# Nanobody edits against a DUF3006 domain-containing protein

Target, a DUF3006 domain-containing protein from Bacillota: MKYTIDRFEGKWAVCEGENGKMVNIEKSKLPKSARAGDVIVQENGQFRVNKKETEKRRKEIEELMSEIFEK

Starting nanobody, numbered sequentially rather than by an antibody scheme: QVQLVESGGGLVQAGGSLRLSCAASGRGFGLLYVGWFRQAPGKERDIVAAIPMIGGGTYYADSVKGRFTISRDNAKNTVYLQMNSLKPEDTAVYYCNANTKDDSSGETYNSWGQGTQVTVSS

Predicted complex (target, then binder):
Amino acid sequence: MKYTIDRFEGKWAVCEGENGKMVNIEKSKLPKSARAGDVIVQENGQFRVNKKETEKRRKEIEELMSEIFEK
Amino acid sequence: QVQLVESGGGLVQAGGSLRLSCAASGRGFGLLYVGWFRQAPGKERDIVAAIPMIGGGTYYADSVKGRFTISRDNAKNTVYLQMNSLKPEDTAVYYCNANTKDDSSGETYNSWGQGTQVTVSS
Repeated sequence: MKYTIDRFEGKWAVCEGENGKMVNIEKSKLPKSARAGDVIVQENGQFRVNKKETEKRRKEIEELMSEIFEK
Repeated sequence: QVQLVESGGGLVQAGGSLRLSCAASGRGFGLLYVGWFRQAPGKERDIVAAIPMIGGGTYYADSVKGRFTISRDNAKNTVYLQMNSLKPEDTAVYYCNANTKDDSSGETYNSWGQGTQVTVSS
């Protein structure tokens, strides 16, 4: 299962799943390295940060902002 | 499918302030950013400010830096644009925009509100 972390609210990471639905995942279940914007995957009941997908999304956002603001 | 509703526009004197609100519903997709655009009569729709999902940063057009602030209240599913030190040149219809990417197809969509008029008189 793949999720993208939208934000943190208290003890929760508010995430968007592959099916487009928002779900809350307890921060205690996530790697300590997890940050808003990270792509996380669940395998065998454990969550990890997918660094490749995370950086891909980050670069996409940076490119979009550059194009919109023409810097 | 996300639906956006703007509010907070109106008539204000130069030097004044307004706060625009953009309430979102139906959100459930790979949201990349929420932004405010504006369109003055006879001109193209231009970017004003944006707040992306990643990095937590905020971005502004040079013409509004230091005067406008974009912010987000996720509990209310609402994005705000605080507009201070308003000038007649800021007169326009302001549109809220959500940009979303579908990871399955790689396609992006823009969702737009109906627009809210801001008129700054001298």

All structures here were computed, and every verdict on binding is a prediction drawn from a modeled interface, not a measurement.

1. T108Y, in CDR3, left the modeled likelihood of binding about the same. Thr108 had made no steady contact, while the tyrosine reached Leu64 on the target's helix. That extra packing brought no clear benefit, and the starting sequence remained the working design.

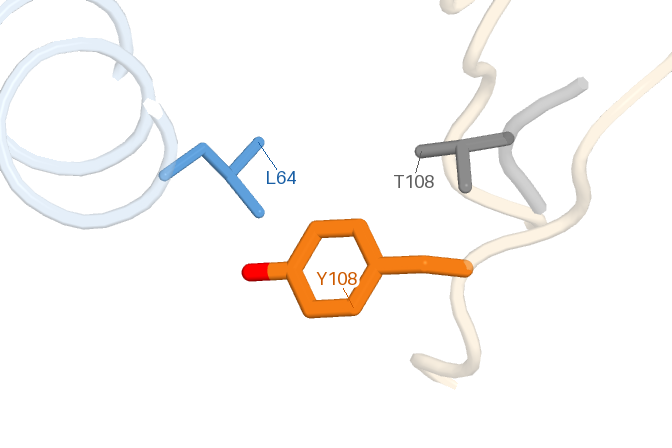
T108Y beside target Leu64, with the old side chain gray, the new one orange and target residues blue. The close-ups each come from a single predicted structure, whose polar contacts are dashed; the text counts only contacts that most of the models share.

2. With G28S, G30D and I54S, the mutant was less likely to bind, by the model. It could not be placed confidently on the target. The CDR1 glycines had made little contact, but Ile54 in CDR2 had packed against target Gly37, Arg57, Arg58 and Ile61. Losing that hydrophobic bulk was a plausible cause, though not an isolated one.

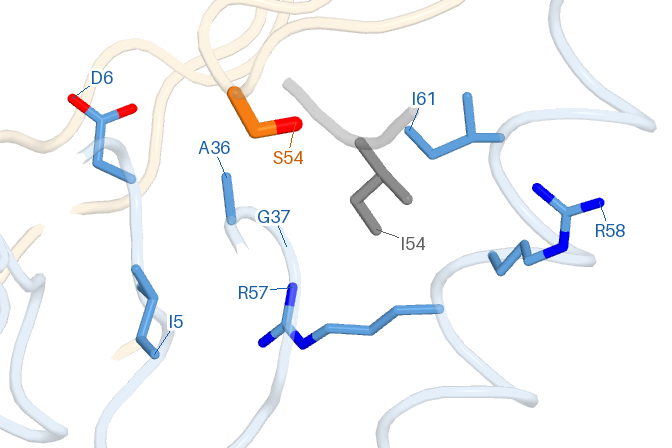
I54S laid onto the earlier pose, among target residues including Gly37, Arg57, Arg58 and Ile61.

3. L31F and I54V made no real difference to predicted binding and were not kept. Phe31 gained a backbone hydrogen bond to target Glu16. Valine retained the isoleucine's contacts, suggesting that a smaller side chain sufficed at 54 if it stayed hydrophobic.

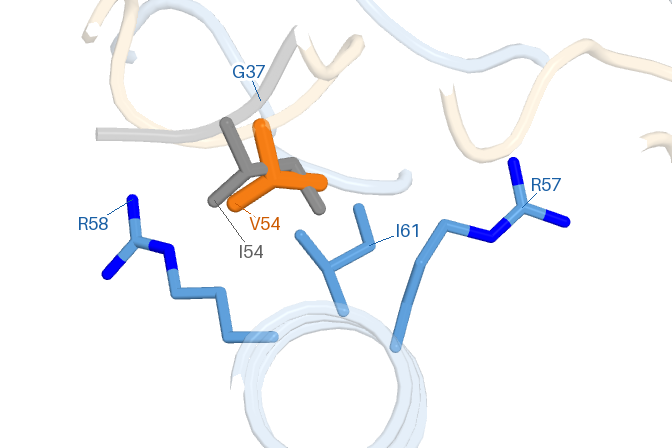
I54V with target Gly37, Arg57, Arg58 and Ile61.

4. G28T with D103P was, by the model, about as likely to bind as the working design, which stood. Neither new residue held a steady contact, although the pose shifted and the binder's Phe29 came to rest against target Met22.

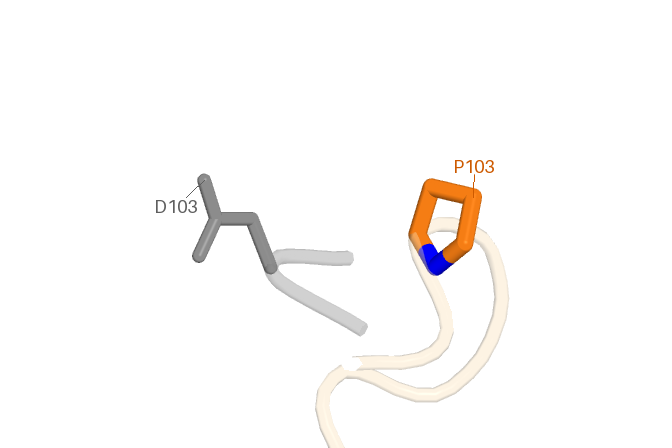
D103P, with the old binder laid onto the new pose and no target residue close enough to draw.

5. F29A and M53A also left the prediction level and were set aside. Position 29 lost its backbone hydrogen bond to target Glu16, and position 53 lost its packing against target Asp6. Both large side chains appeared dispensable.

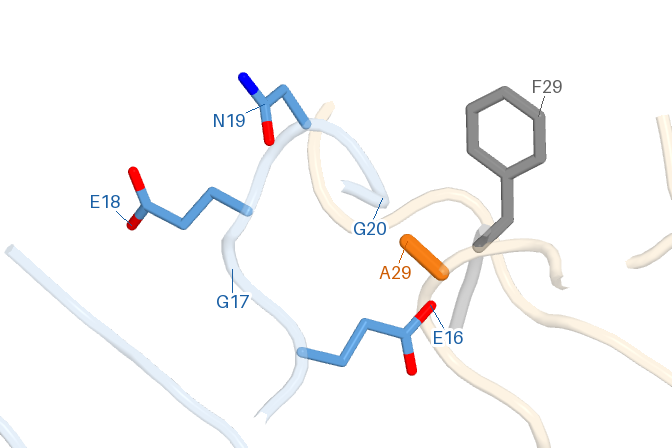
F29A beside target residues Glu16 through Gly20.

6. L32D, A50V and D103E gave a mutant the model judged less likely to bind, with no reliable pose. Leu32 had lain against target Leu64, and Ala50 against Met65 and Phe69, while Asp103 had no steady partner. A carboxylate facing this greasy helix, or crowding from the valine, could have been responsible.

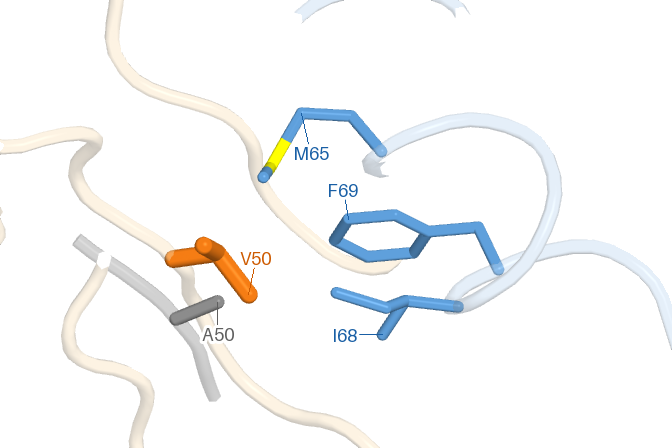
A50V with target Met65, Ile68 and Phe69.

7. After G28T and F29S, the modeled chance of binding hardly moved, and the working design stayed. Both new residues lacked steady contacts, the hydrogen bond to target Glu16 disappeared, and the binder's Ile54 slipped off target Ile61. This stretch of CDR1 again seemed to contribute little.

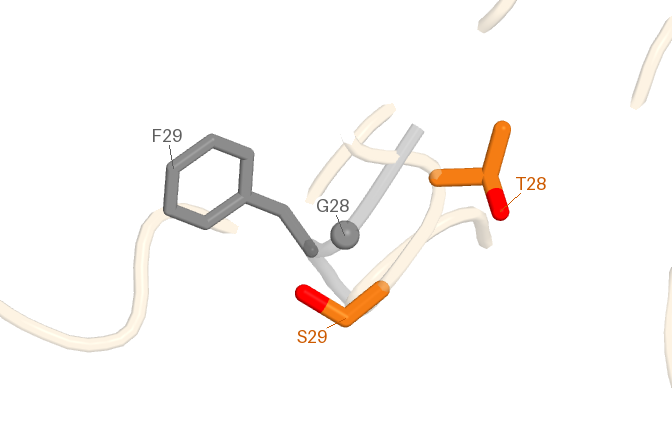
F29S and G28T, with the old binder laid onto the new pose and no target residue near enough to draw.

8. M53S with I54L was no more or less likely to bind, by the model, and was dropped. Ser53 only grazed target Asp6 and Arg57. Leu54 kept Arg57 but exchanged its other partners for the target's strand residues Thr4 and Glu16, while the binder's Phe29 met target Gly20.

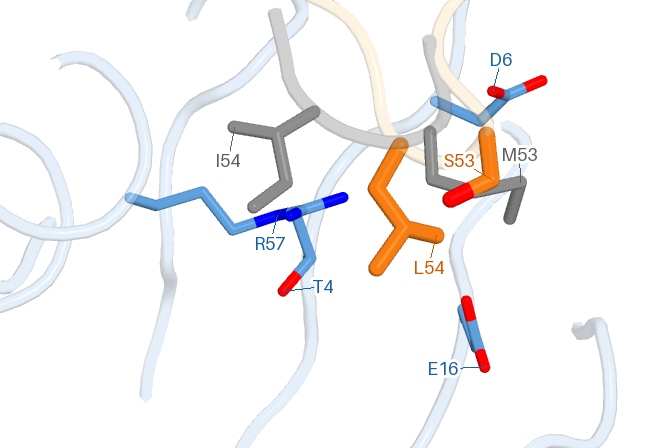
I54L and M53S with target Thr4, Asp6, Glu16 and Arg57, the old binder laid onto the new pose.

9. M53R with I54L made binding more likely, by the model, and became the working design. In a shifted pose, Arg53 packed against target Met22 and Leu54 against Thr4 and Asp6. Target Met65 gained the binder's Pro52 as a partner but lost Ala50, and the salt bridge from Lys101 to target Glu60 broke. Only residue 53 differed from the previous mutant, so arginine made the difference alongside Leu54, perhaps because its charge suited the acidic strands nearby.

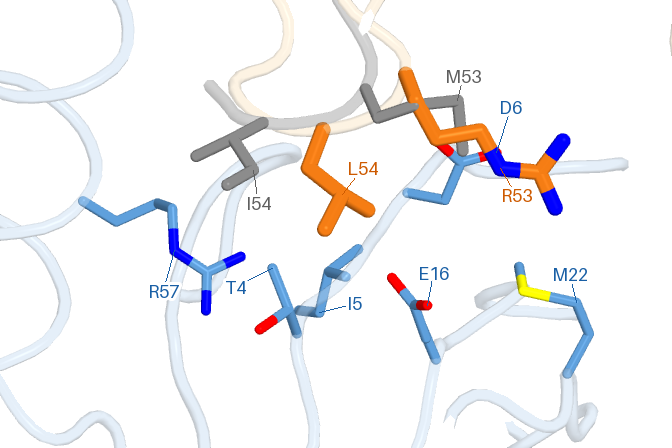
I54L and M53R near target Thr4, Asp6, Glu16 and Met22, the old binder laid onto the new pose.

10. R53E and Y59F lowered the predicted likelihood of binding, and no convincing pose emerged. Arg53 had rested on target Met22, and Tyr59 on Met65 and Phe69. Phenylalanine preserved the ring, so I suspected the new negative charge near target Asp6 and Glu16, without being able to exclude the lost hydroxyl.

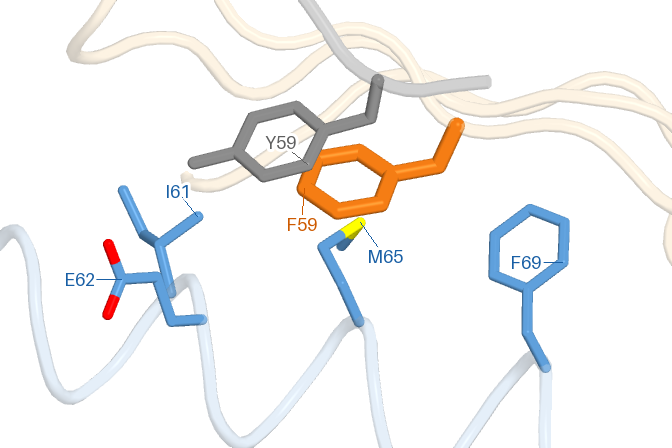
Y59F with target Ile61, Glu62, Met65 and Phe69.

11. The mutant carrying Y33R, R53K and G55R was far less likely to bind, by the model, and its placement was uncertain. Tyr33 in CDR1 had covered target Leu64, Met65 and Ile68, a poor setting for a charge. Gly55 had skimmed target Ala36, Gly37 and Ile61, where arginine may not have fitted. Lys53 kept the positive charge, but its own effect could not be separated.

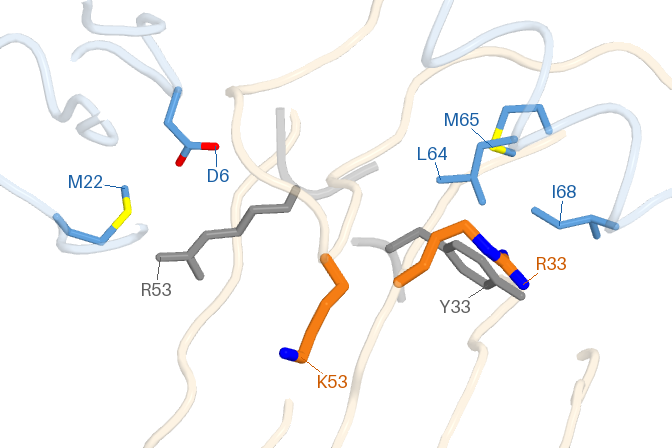
Y33R and R53K with target Asp6, Met22, Leu64, Met65 and Ile68.

12. P52V alone made the nanobody more likely to bind, by the model, and was carried forward. Valine kept the proline's contact with target Ile61 and gave up Met65. Further along CDR2, Gly55 now hydrogen-bonded to target Asp6, including backbone to backbone. Removing the proline ring probably let the loop settle against that strand.

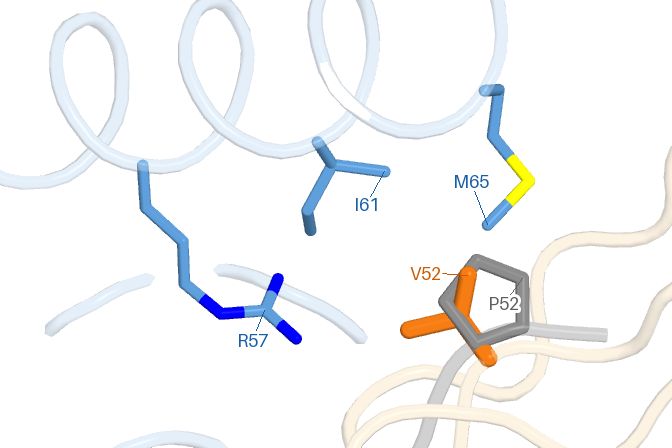
P52V with target Arg57, Ile61 and Met65.

13. With V52F and L54K, binding became far less likely in the model, which found no dependable pose. Val52 had sat against target Ile61. Leu54 had packed against target Thr4, Asp6 and Glu16, with a backbone hydrogen bond to Arg57. The phenyl ring may have been too large, or lysine a poor substitute for leucine's packing beside that arginine.

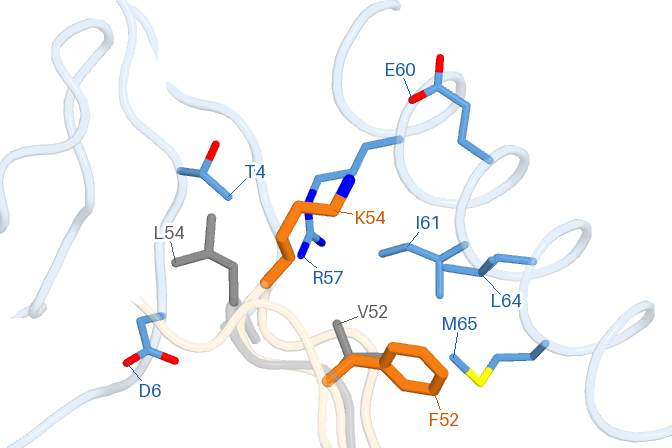
L54K and V52F laid onto the earlier pose, near target Thr4, Asp6, Arg57 and Ile61.

14. A50T and G55L sharply reduced the predicted chance of binding and left the pose unresolved. Threonine added bulk and polarity where alanine had met target Met65 and Phe69. Leucine replaced the glycine bonded to target Asp6, possibly obstructing the backbone's close approach. Either edit could have done the damage.

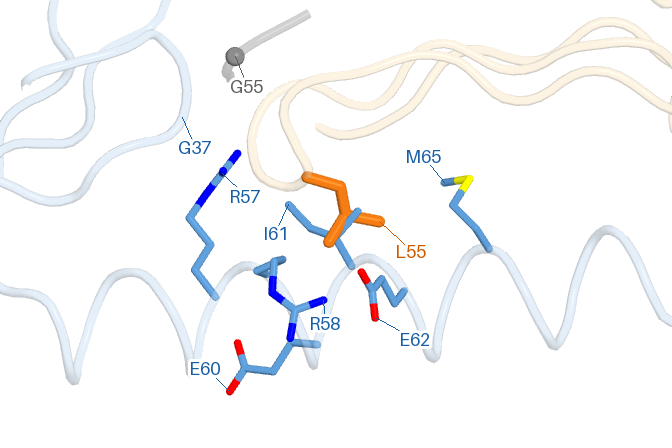
G55L laid onto the earlier pose, near target Gly37, Arg57, Arg58 and Ile61.

15. F29R with G55Y was less likely to bind, by the model. Arg29 packed against target Gly20 as the phenylalanine had, but Tyr55 lay against target Gly37 and Arg58, without the hydrogen bonds to Asp6. The binder's Arg53 took over from framework Arg72 in a salt bridge to Asp6, and Leu54 left target Glu16. Since position 29 had tolerated other edits, losing the glycine seemed the likelier cause.

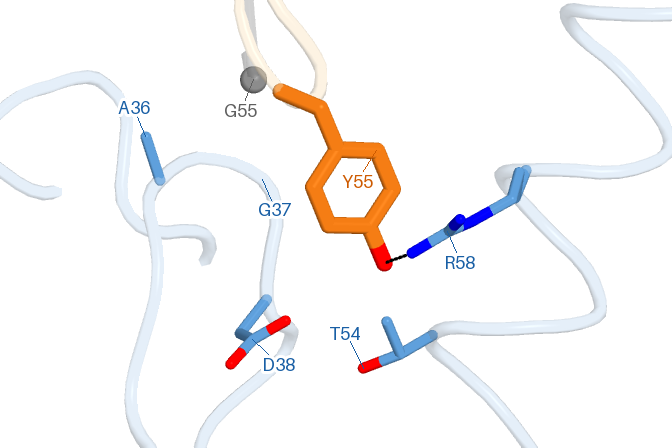
G55Y near target Ala36, Gly37 and Arg58, the old binder laid onto the new pose.

16. F29D, G57E and D103R produced a mutant more likely to bind, by the model, and all were kept in the working design. Asp29 gave up the packing against target Gly20, the binder's Glu57 had no steady partner, and Arg103 only brushed target Asn19 and Gly20. These contacts did not explain the gain.

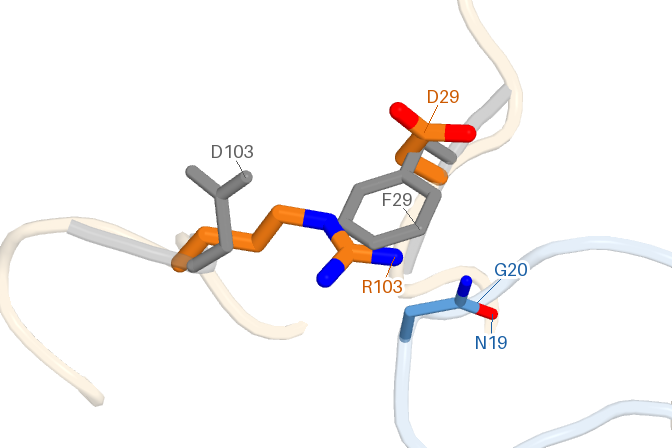
D103R and F29D with target Asn19 and Gly20.

17. G28T and T108Y raised the modeled likelihood of binding and were both retained. Thr28 made no steady contact. Tyr108 packed against target Glu60 and Leu64 and hydrogen-bonded to Glu60, while the binder's Lys101 regained its salt bridge to that glutamate. The contacts pointed to the tyrosine, but it had been neutral in the starting design and was not tested alone here, so any benefit apparently depended on the other edits.

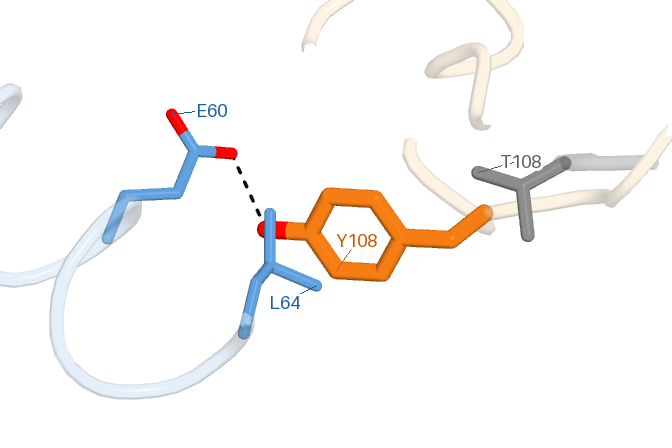
T108Y with target Glu60 and Leu64.

That last mutant was the best overall, with a confidently modeled interface, and was predicted to be far more likely to bind than the start. It carried G28T, F29D, P52V, M53R, I54L, G57E, D103R and T108Y.

Final nanobody: QVQLVESGGGLVQAGGSLRLSCAASGRTDGLLYVGWFRQAPGKERDIVAAIVRLGGETYYADSVKGRFTISRDNAKNTVYLQMNSLKPEDTAVYYCNANTKDRSSGEYYNSWGQGTQVTVSS

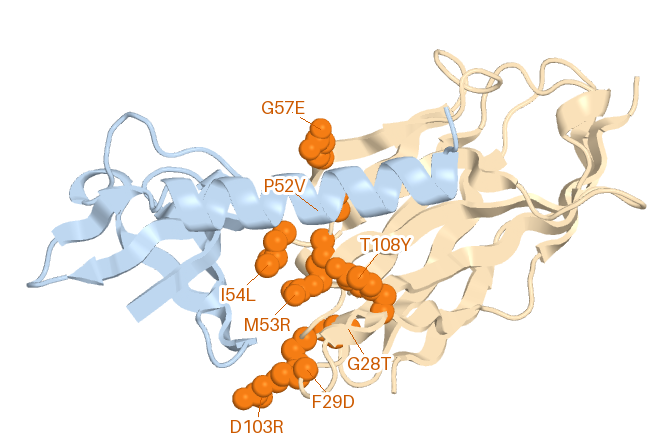
The final complex, with the target pale blue, the binder pale orange and the side chains that differ from the start as orange spheres.

The predictions favored hydrophobic cover for the target's helical face of Ile61, Leu64, Met65, Ile68 and Phe69. The binder supplied it with Leu32, Tyr33, Ala50, Val52 and Tyr59, plus framework Phe37 and Ile47. Alongside, target Glu60 took a salt bridge from Lys101 and a hydrogen bond from Tyr108.

At the target's strands, the model favored a close CDR2 backbone and positive partners for the acids. That meant valine rather than proline at 52, an aliphatic residue at 54, and glycine at 55 to bond with target Asp6. In the final complex, the binder's Arg53 paired with target Glu16 and Arg72 with Asp6, while Asn74 packed against target Arg7. Binder positions 28, 29 and 103 were permissive.

The predictions argued against charge at binder positions 32 and 33, larger residues at 50, an aromatic at 52, an acid at 53, a polar or charged residue at 54, and bulk at 55. All these warnings came from mutants with several edits, so each remained an inference.